# A nanobody against a Flexistipes DNA polymerase beta domain protein

The surface our nanobody covers runs from hydrophobic side chains on helices, across beta strands, to loops bearing acidic and polar groups. It belongs to our target, a DNA polymerase beta domain protein region from Flexistipes. Every structure and binding verdict here comes from computation, not experiment.

The target: MPAAKNELTKEQILQYLREHKKELYEKYGVRKIGLFGSYARGNKSENSDIDLLLELEKPLGFAFVDLCDYLEKILNHNVDVLTPPMLQHNPELWEDVQEDIVNV

The starting nanobody: QVQLQESGGGLVQAGGSLRLSCAASGSVLKIGLQTWYRQAPGKQREWVATMLGRHMISYASSVEGRFTLSRDNAKNTVYLQMNSLKPEDTAVYYCNLLLYTDEYWGQGTQVTVSS

Predicted starting complex, target first:
């Protein structure tokens, strides 16, 4: 039976992202997607933001905003997006991400 | 094009408080990496605090426990609440935003803490 409830699970998030992976690549140049944080650990909360690590094949400029809005639309949840330039700026973030990350 | 505007600086006595604001010209602060830097005359620019989303917040050790970042998404504004201010906090404070590889800076707001 499909999960038609308000509950959003790790497996559902991964499924939605995998279903849109080709479009994400073609429209926005997304090469890699990783899930981390509370949803990746299975420690879900109804109000938790979904944490994604995105790697782009090239800069998007302001279209990065459109990418983030699109992700929130397909997941119907708030999304926090972390990228390699942000990790270079704040290397301590990488330690938390590496322990939890689930590849899409 | 993103434009950032800081406000809320001023003169305050040691031990006092100020709240700085950084307003953006678009709905970008909820998705970018927002950083506050400060620079006192004759010194290097110093990292103060960084925010990504709601729960990835880091502070420099010199301000931890005294400064607090928050965001109002409806106003597209980030706040830096500065409590227990010291004369060594005197500086121009700059709002910085990173959207992937594109970096944006405000023009800065002066904070002066008198002893």
């Amino acid at each position: 039976m499909p999960a038609a409830k308000n509950e959003l699970t790790k497996e559902q998030i991964l499924q939605y992202l995998r279903e849109h992976k080709k479009e994400l690549y073609e429209k926005y140049g997304v090469r890699k997607i990783g899930l981390f944080g509370s949803y990746a650990r299975g420690n879900k909360s109804e109000n938790s933001d979904i944490d994604l690590l995105l790697e782009l094949e090239k800069p998007l400029g302001f279209a990065f905003v459109d990418l983030c809005d699109y992700l929130e639309k397909i997941l119907n949840h708030n999304v926090d997006v972390l990228t390699p330039p942000m990790l270079q700026h704040n290397p301590e973030l990488w330690e938390d991400v590496q322990e939890d990350i689930v590849n899409v | 094009q993103v434009q950032l505007q800081e406000s809320g600086g001023g003169l305050v006595q040691a031990g006092g408080s100020l709240r700085l604001s950084c307003a953006a010209s678009g709905s970008v602060l909820k998705i970018g990496l927002q950083t506050w830097y400060r620079q006192a005359p004759g010194k290097q620019r110093e990292w103060v605090a960084t925010m990504l989303g709601r729960h990835m917040i880091s502070y420099a050790s010199s301000v931890e426990g005294r400064f607090t970042l928050s965001r109002d998404n409806a106003k597209n504004t980030v706040y830096l609440q500065m409590n227990s201010l010291k004369p060594e906090d005197t500086a121009v404070y700059y709002c910085n935003l990173l959207l992937y590889t594109d970096e944006y800076w405000g023009q800065g707001t002066q904070v002066t803490v008198s002893s």

Numbering is sequential along each chain, rather than by an antibody scheme. Each variant mutates the binder and is compared with the incumbent, the best design so far.

## L98H

L98H is predicted to destabilize the complex severely. This CDR3 leucine lies against target P85 and M86, and with histidine there is no reliable pose. A polar ring probably suits that greasy patch poorly.

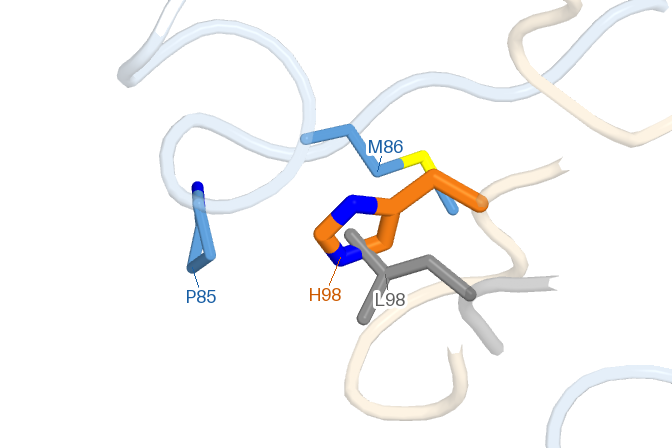
L98H beside target P85 and M86, with the old side chain gray, the new one orange and target residues blue. Dashes in these pictures mark polar contacts in a single prediction; the text follows the consensus of the predictions, so the two can differ.

## G32R

G32R comes out far behind in the prediction. The CDR1 glycine only grazes target M86, and arginine leaves the placement uncertain. Perhaps there is no room for a long side chain.

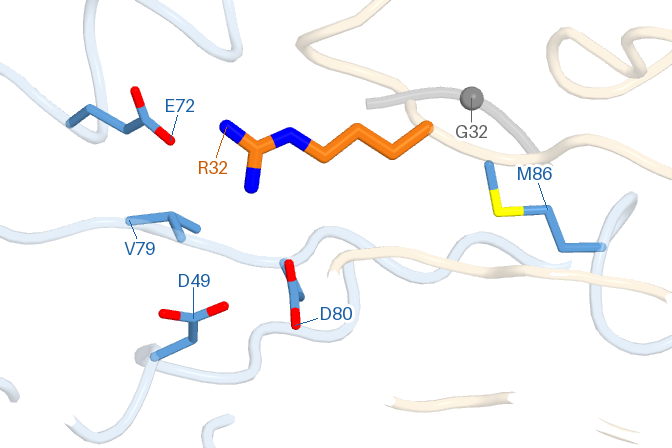
G32R laid onto the earlier design's pose, with target D49, E72, D80 and M86.

## S58R + Y100M

This pair is predicted to destabilize the complex. Binder S58 merely brushes target E92, whereas binder Y100 hydrogen-bonds to the backbone of target L56 and nestles against L56, P59, T83 and P85. Methionine cannot reproduce that hydroxyl, but with two mutations and no dependable pose, we cannot assign blame.

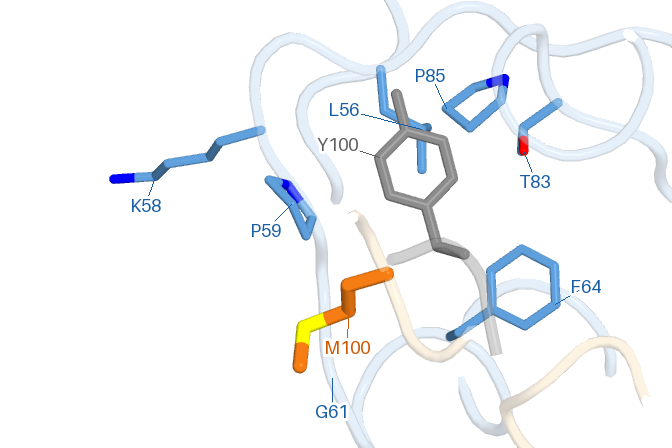
Y100M amid target L56, P59, T83 and P85.

## Y100L

On its own, Y100L falls far behind in the prediction, with no convincing docked arrangement. Leucine lacks both the ring and the hydrogen-bonding group, so hydrophobicity alone seems insufficient here.

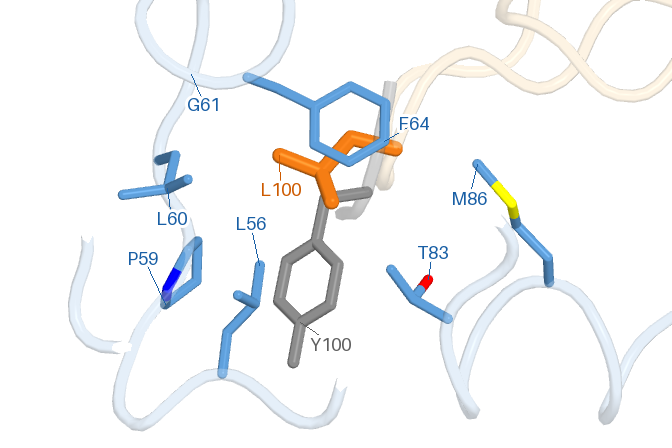
Y100L near target L56, P59, F64 and T83.

## L52M + L98F

These mutations leave predicted stability about unchanged. Binder M52 keeps target L82 and trades M86 for D80, while binder F98 retains target P85 and M86 and adds H89. Position 98 evidently accepts a nonpolar ring in this combination, but we keep the starting design.

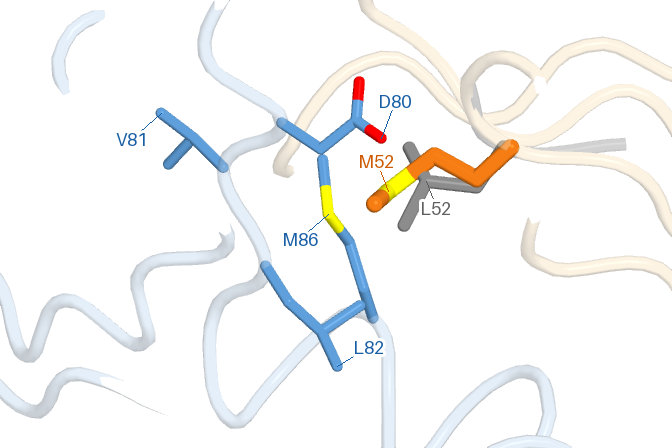
L52M alongside target D80, L82 and M86.

## T50K + S58R

Together, these CDR2 mutations are predicted to stabilize the complex greatly. Where threonine simply touched target N90, binder K50 hydrogen-bonds to it and to the backbone of target H89. Binder R58 turns a glancing contact with target E92 into a salt bridge, and binder R54 picks up target E72 and D80.

Positive charge plausibly suits this acidic surface, though neither mutation is tested alone. Both enter the new incumbent.

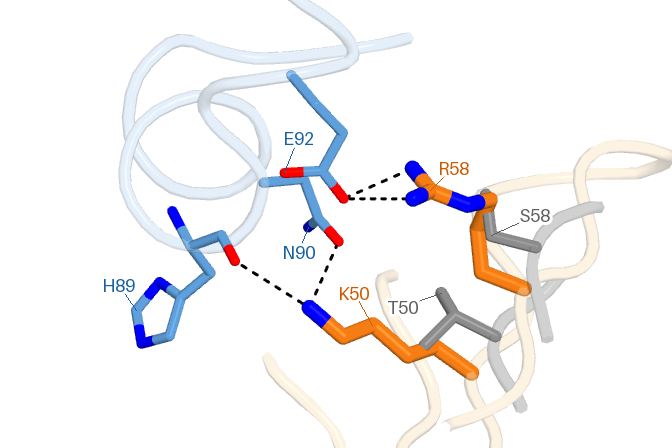
T50K and S58R with target H89, N90 and E92.

## I31F

I31F comes out roughly level in the prediction. In CDR1, isoleucine rests on the target helix at F64, V65 and C68; phenylalanine keeps the latter two and exchanges F64 for E72. Contacts gained elsewhere bring no clear benefit, and I31 stays.

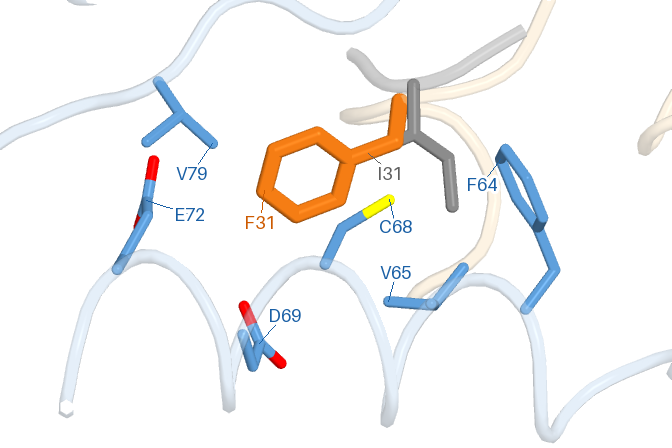
I31F against target F64, V65, C68 and E72.

## G26A + R54N

The prediction puts this variant behind. Binder A26 leans more fully on target F62 than glycine did. At binder position 54, however, asparagine gives up arginine's salt bridge to target E72 and backbone hydrogen bond to D80, only skimming D49 and D80. That loss may outweigh the added packing.

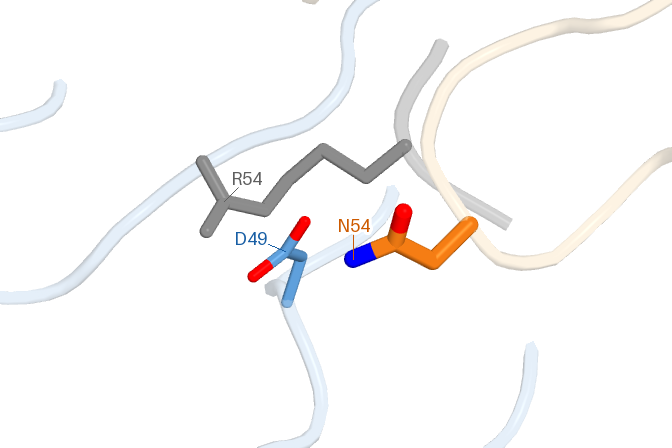
R54N near target D49, with the old binder laid onto the new pose.

## G32S + Y100F

Here the mutations are predicted to destabilize the complex. Binder S32 finds no lasting partner, while F100 loses the hydrogen bond to target L56 and keeps only P59. The missing hydroxyl is a plausible cause, although serine may contribute.

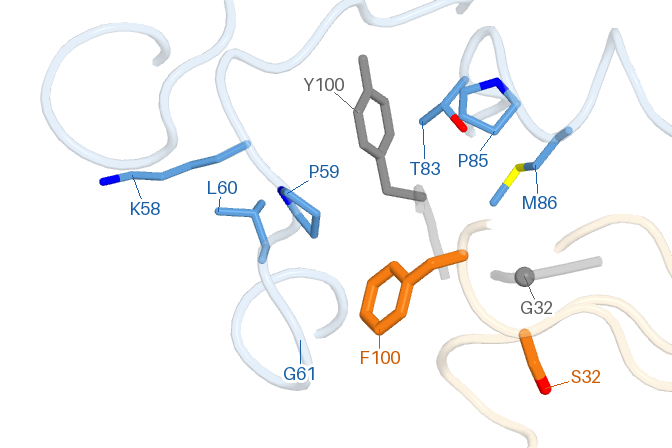
Y100F and G32S with target P59, T83, P85 and M86.

## R54D + L98V

This combination lands far behind in the prediction and yields no trustworthy pose. Aspartate brings negative charge where arginine met target E72 and D80, and valine shortens a side chain touching target P85 and H89. Either could be responsible.

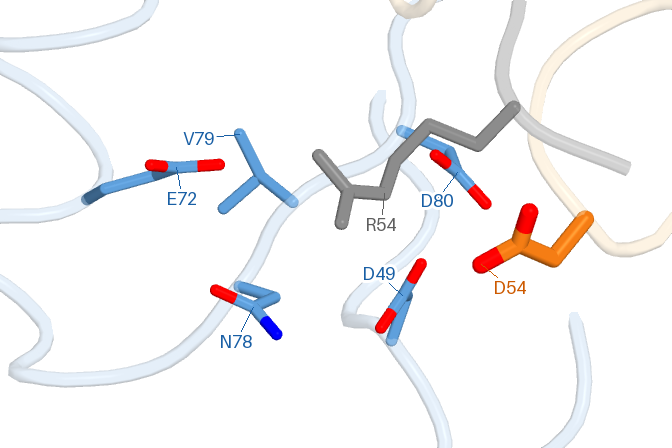
R54D near target D49, E72 and D80.

## H55Q

H55Q is predicted to destabilize the complex sharply. The CDR2 histidine hydrogen-bonds to target D49, whereas glutamine hardly reaches S48 and D49. Neighboring binder R54 also loses target E72 and D80, suggesting that the disturbance spreads along the loop.

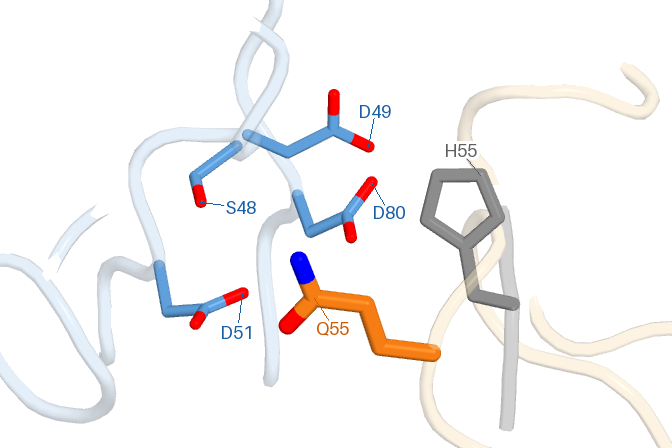
H55Q with target S48, D49, D51 and D80.

## I31T + L33F

In the prediction, this pair comes out far behind. Binder T31 keeps isoleucine's partners, but binder position 33 shifts from target M86 and H89 to N90 and L93. Binder R54 and L98 also lose contacts. The bulkier ring may displace the binder, though threonine's share is unknown.

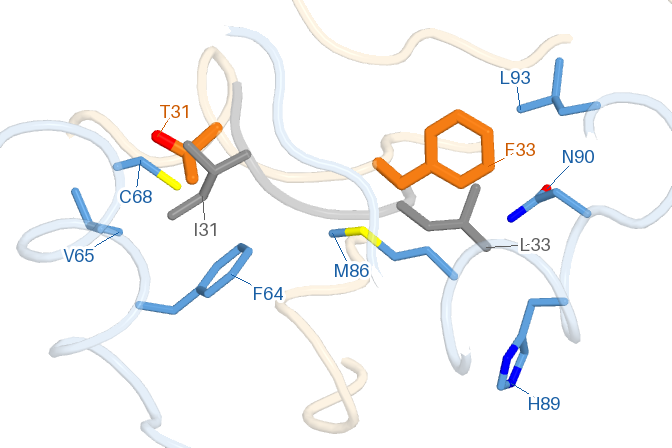
I31T and L33F with target V65, C68, M86, N90 and L93.

## Y100R + T101F

A large predicted destabilization follows these CDR3 mutations. Arginine replaces the tyrosine bonded to target L56, and phenylalanine replaces the small threonine against target P85. Crowding is conceivable, but the pose is too uncertain to tell.

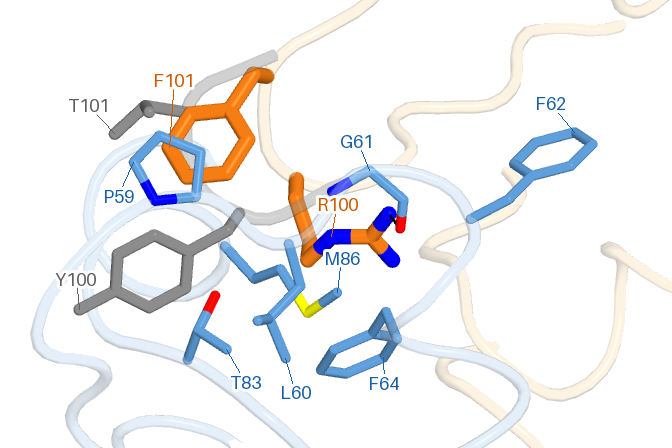
Y100R and T101F near target P59, F62, F64 and T83.

## Y100H

Y100H comes out ahead in the prediction. Histidine keeps target L56, T83 and P85 and adds F64. In place of tyrosine's bond to the L56 backbone, it hydrogen-bonds to target T83 and the backbone of target K58.

Given the other substitutions here, we can infer that the site prefers a ring that also forms hydrogen bonds. H100 joins the incumbent, and binder R54 now faces target N47 and D49 instead of E72.

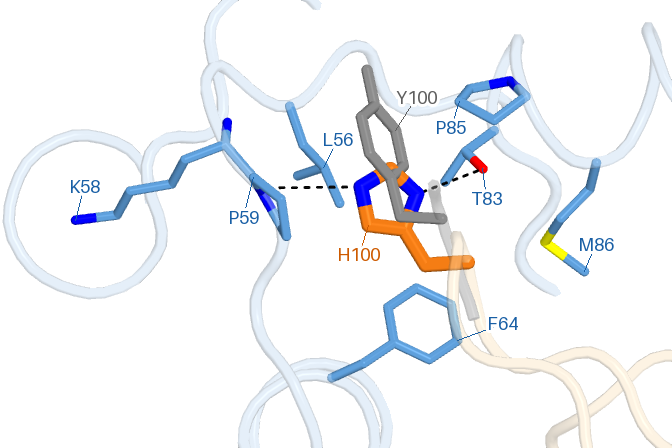
Y100H among target L56, K58, F64, T83 and P85.

## R54P + H55D

Predicted stability is about the same with this pair. Proline still touches target D49 but forfeits arginine's salt bridge there and its hydrogen bond to target N47. Aspartate bonds to target S48, where histidine bonded to D51.

The contacts do not explain why this is tolerated when earlier changes here were not. The incumbent stands.

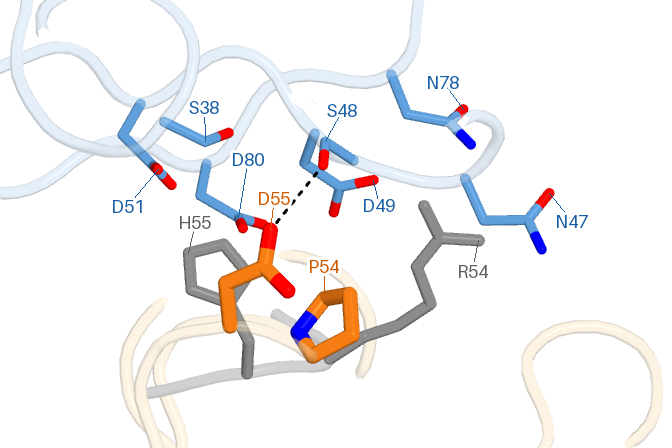
R54P and H55D with target N47, S48, D49 and D51.

## I31Y + K50T

These mutations are predicted to stabilize the complex. Binder Y31 gives up target F64, keeps V65 and C68, and hydrogen-bonds to D69 and E72, which phenylalanine's side chain could not do. Binder position 50 returns to threonine, exchanging a salt bridge with target E92 for a hydrogen bond and touching L93. Binder T35 takes over the hydrogen bond to target N90.

The tyrosine hydroxyl is an attractive explanation, but its effect is not isolated. Both mutations are kept.

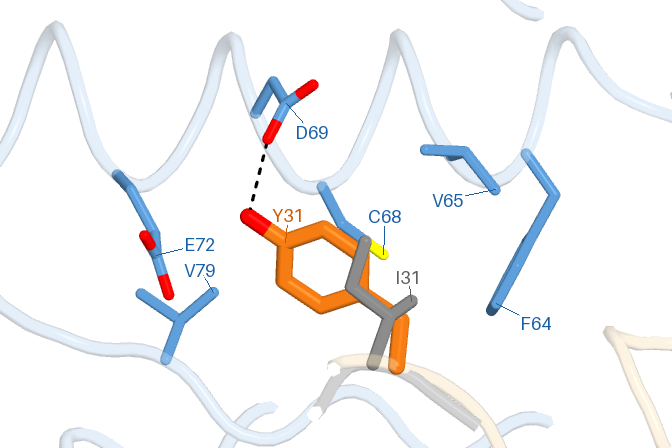
I31Y against target V65, C68, D69 and E72.

## What the target wants

The best design overall carries I31Y, S58R and Y100H, and comes out far ahead of the start, with a confidently predicted interface.

Its sequence: QVQLQESGGGLVQAGGSLRLSCAASGSVLKYGLQTWYRQAPGKQREWVATMLGRHMIRYASSVEGRFTLSRDNAKNTVYLQMNSLKPEDTAVYYCNLLLHTDEYWGQGTQVTVSS

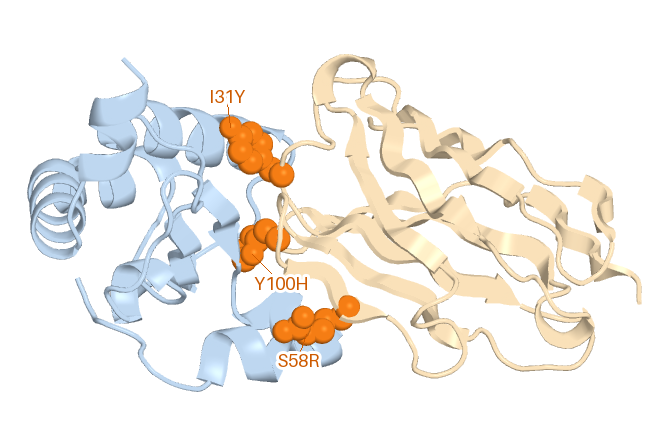
The final complex, target pale blue and binder pale orange, with side chains that differ from the start as orange spheres.

The predictions favor nonpolar contacts flanked by hydrogen bonds and salt bridges. Binder position 100 does best with a hydrogen-bonding ring, especially histidine, between target K58, F64 and T83. Binder L33 and L98 cover the area around target M86, with a sizeable hydrophobic side chain preferred at 98.

At the edges, the favored design sets binder Y31 against target D69 and E72, and binder R58 against target E92 and D96, though each arrived with a second mutation. Lysine at binder position 50 appears dispensable. Binder R54 and H55 suit the acidic region around target D49, but proline and aspartate together do about as well.

On the binder, the predictions argue against arginine at 32, histidine at 98, leucine at 100 and a lone glutamine at 55. More tentatively, they discourage extra bulk at 33 or 101, asparagine or aspartate at 54, and anything at 100 that lacks either the ring or the hydrogen bond.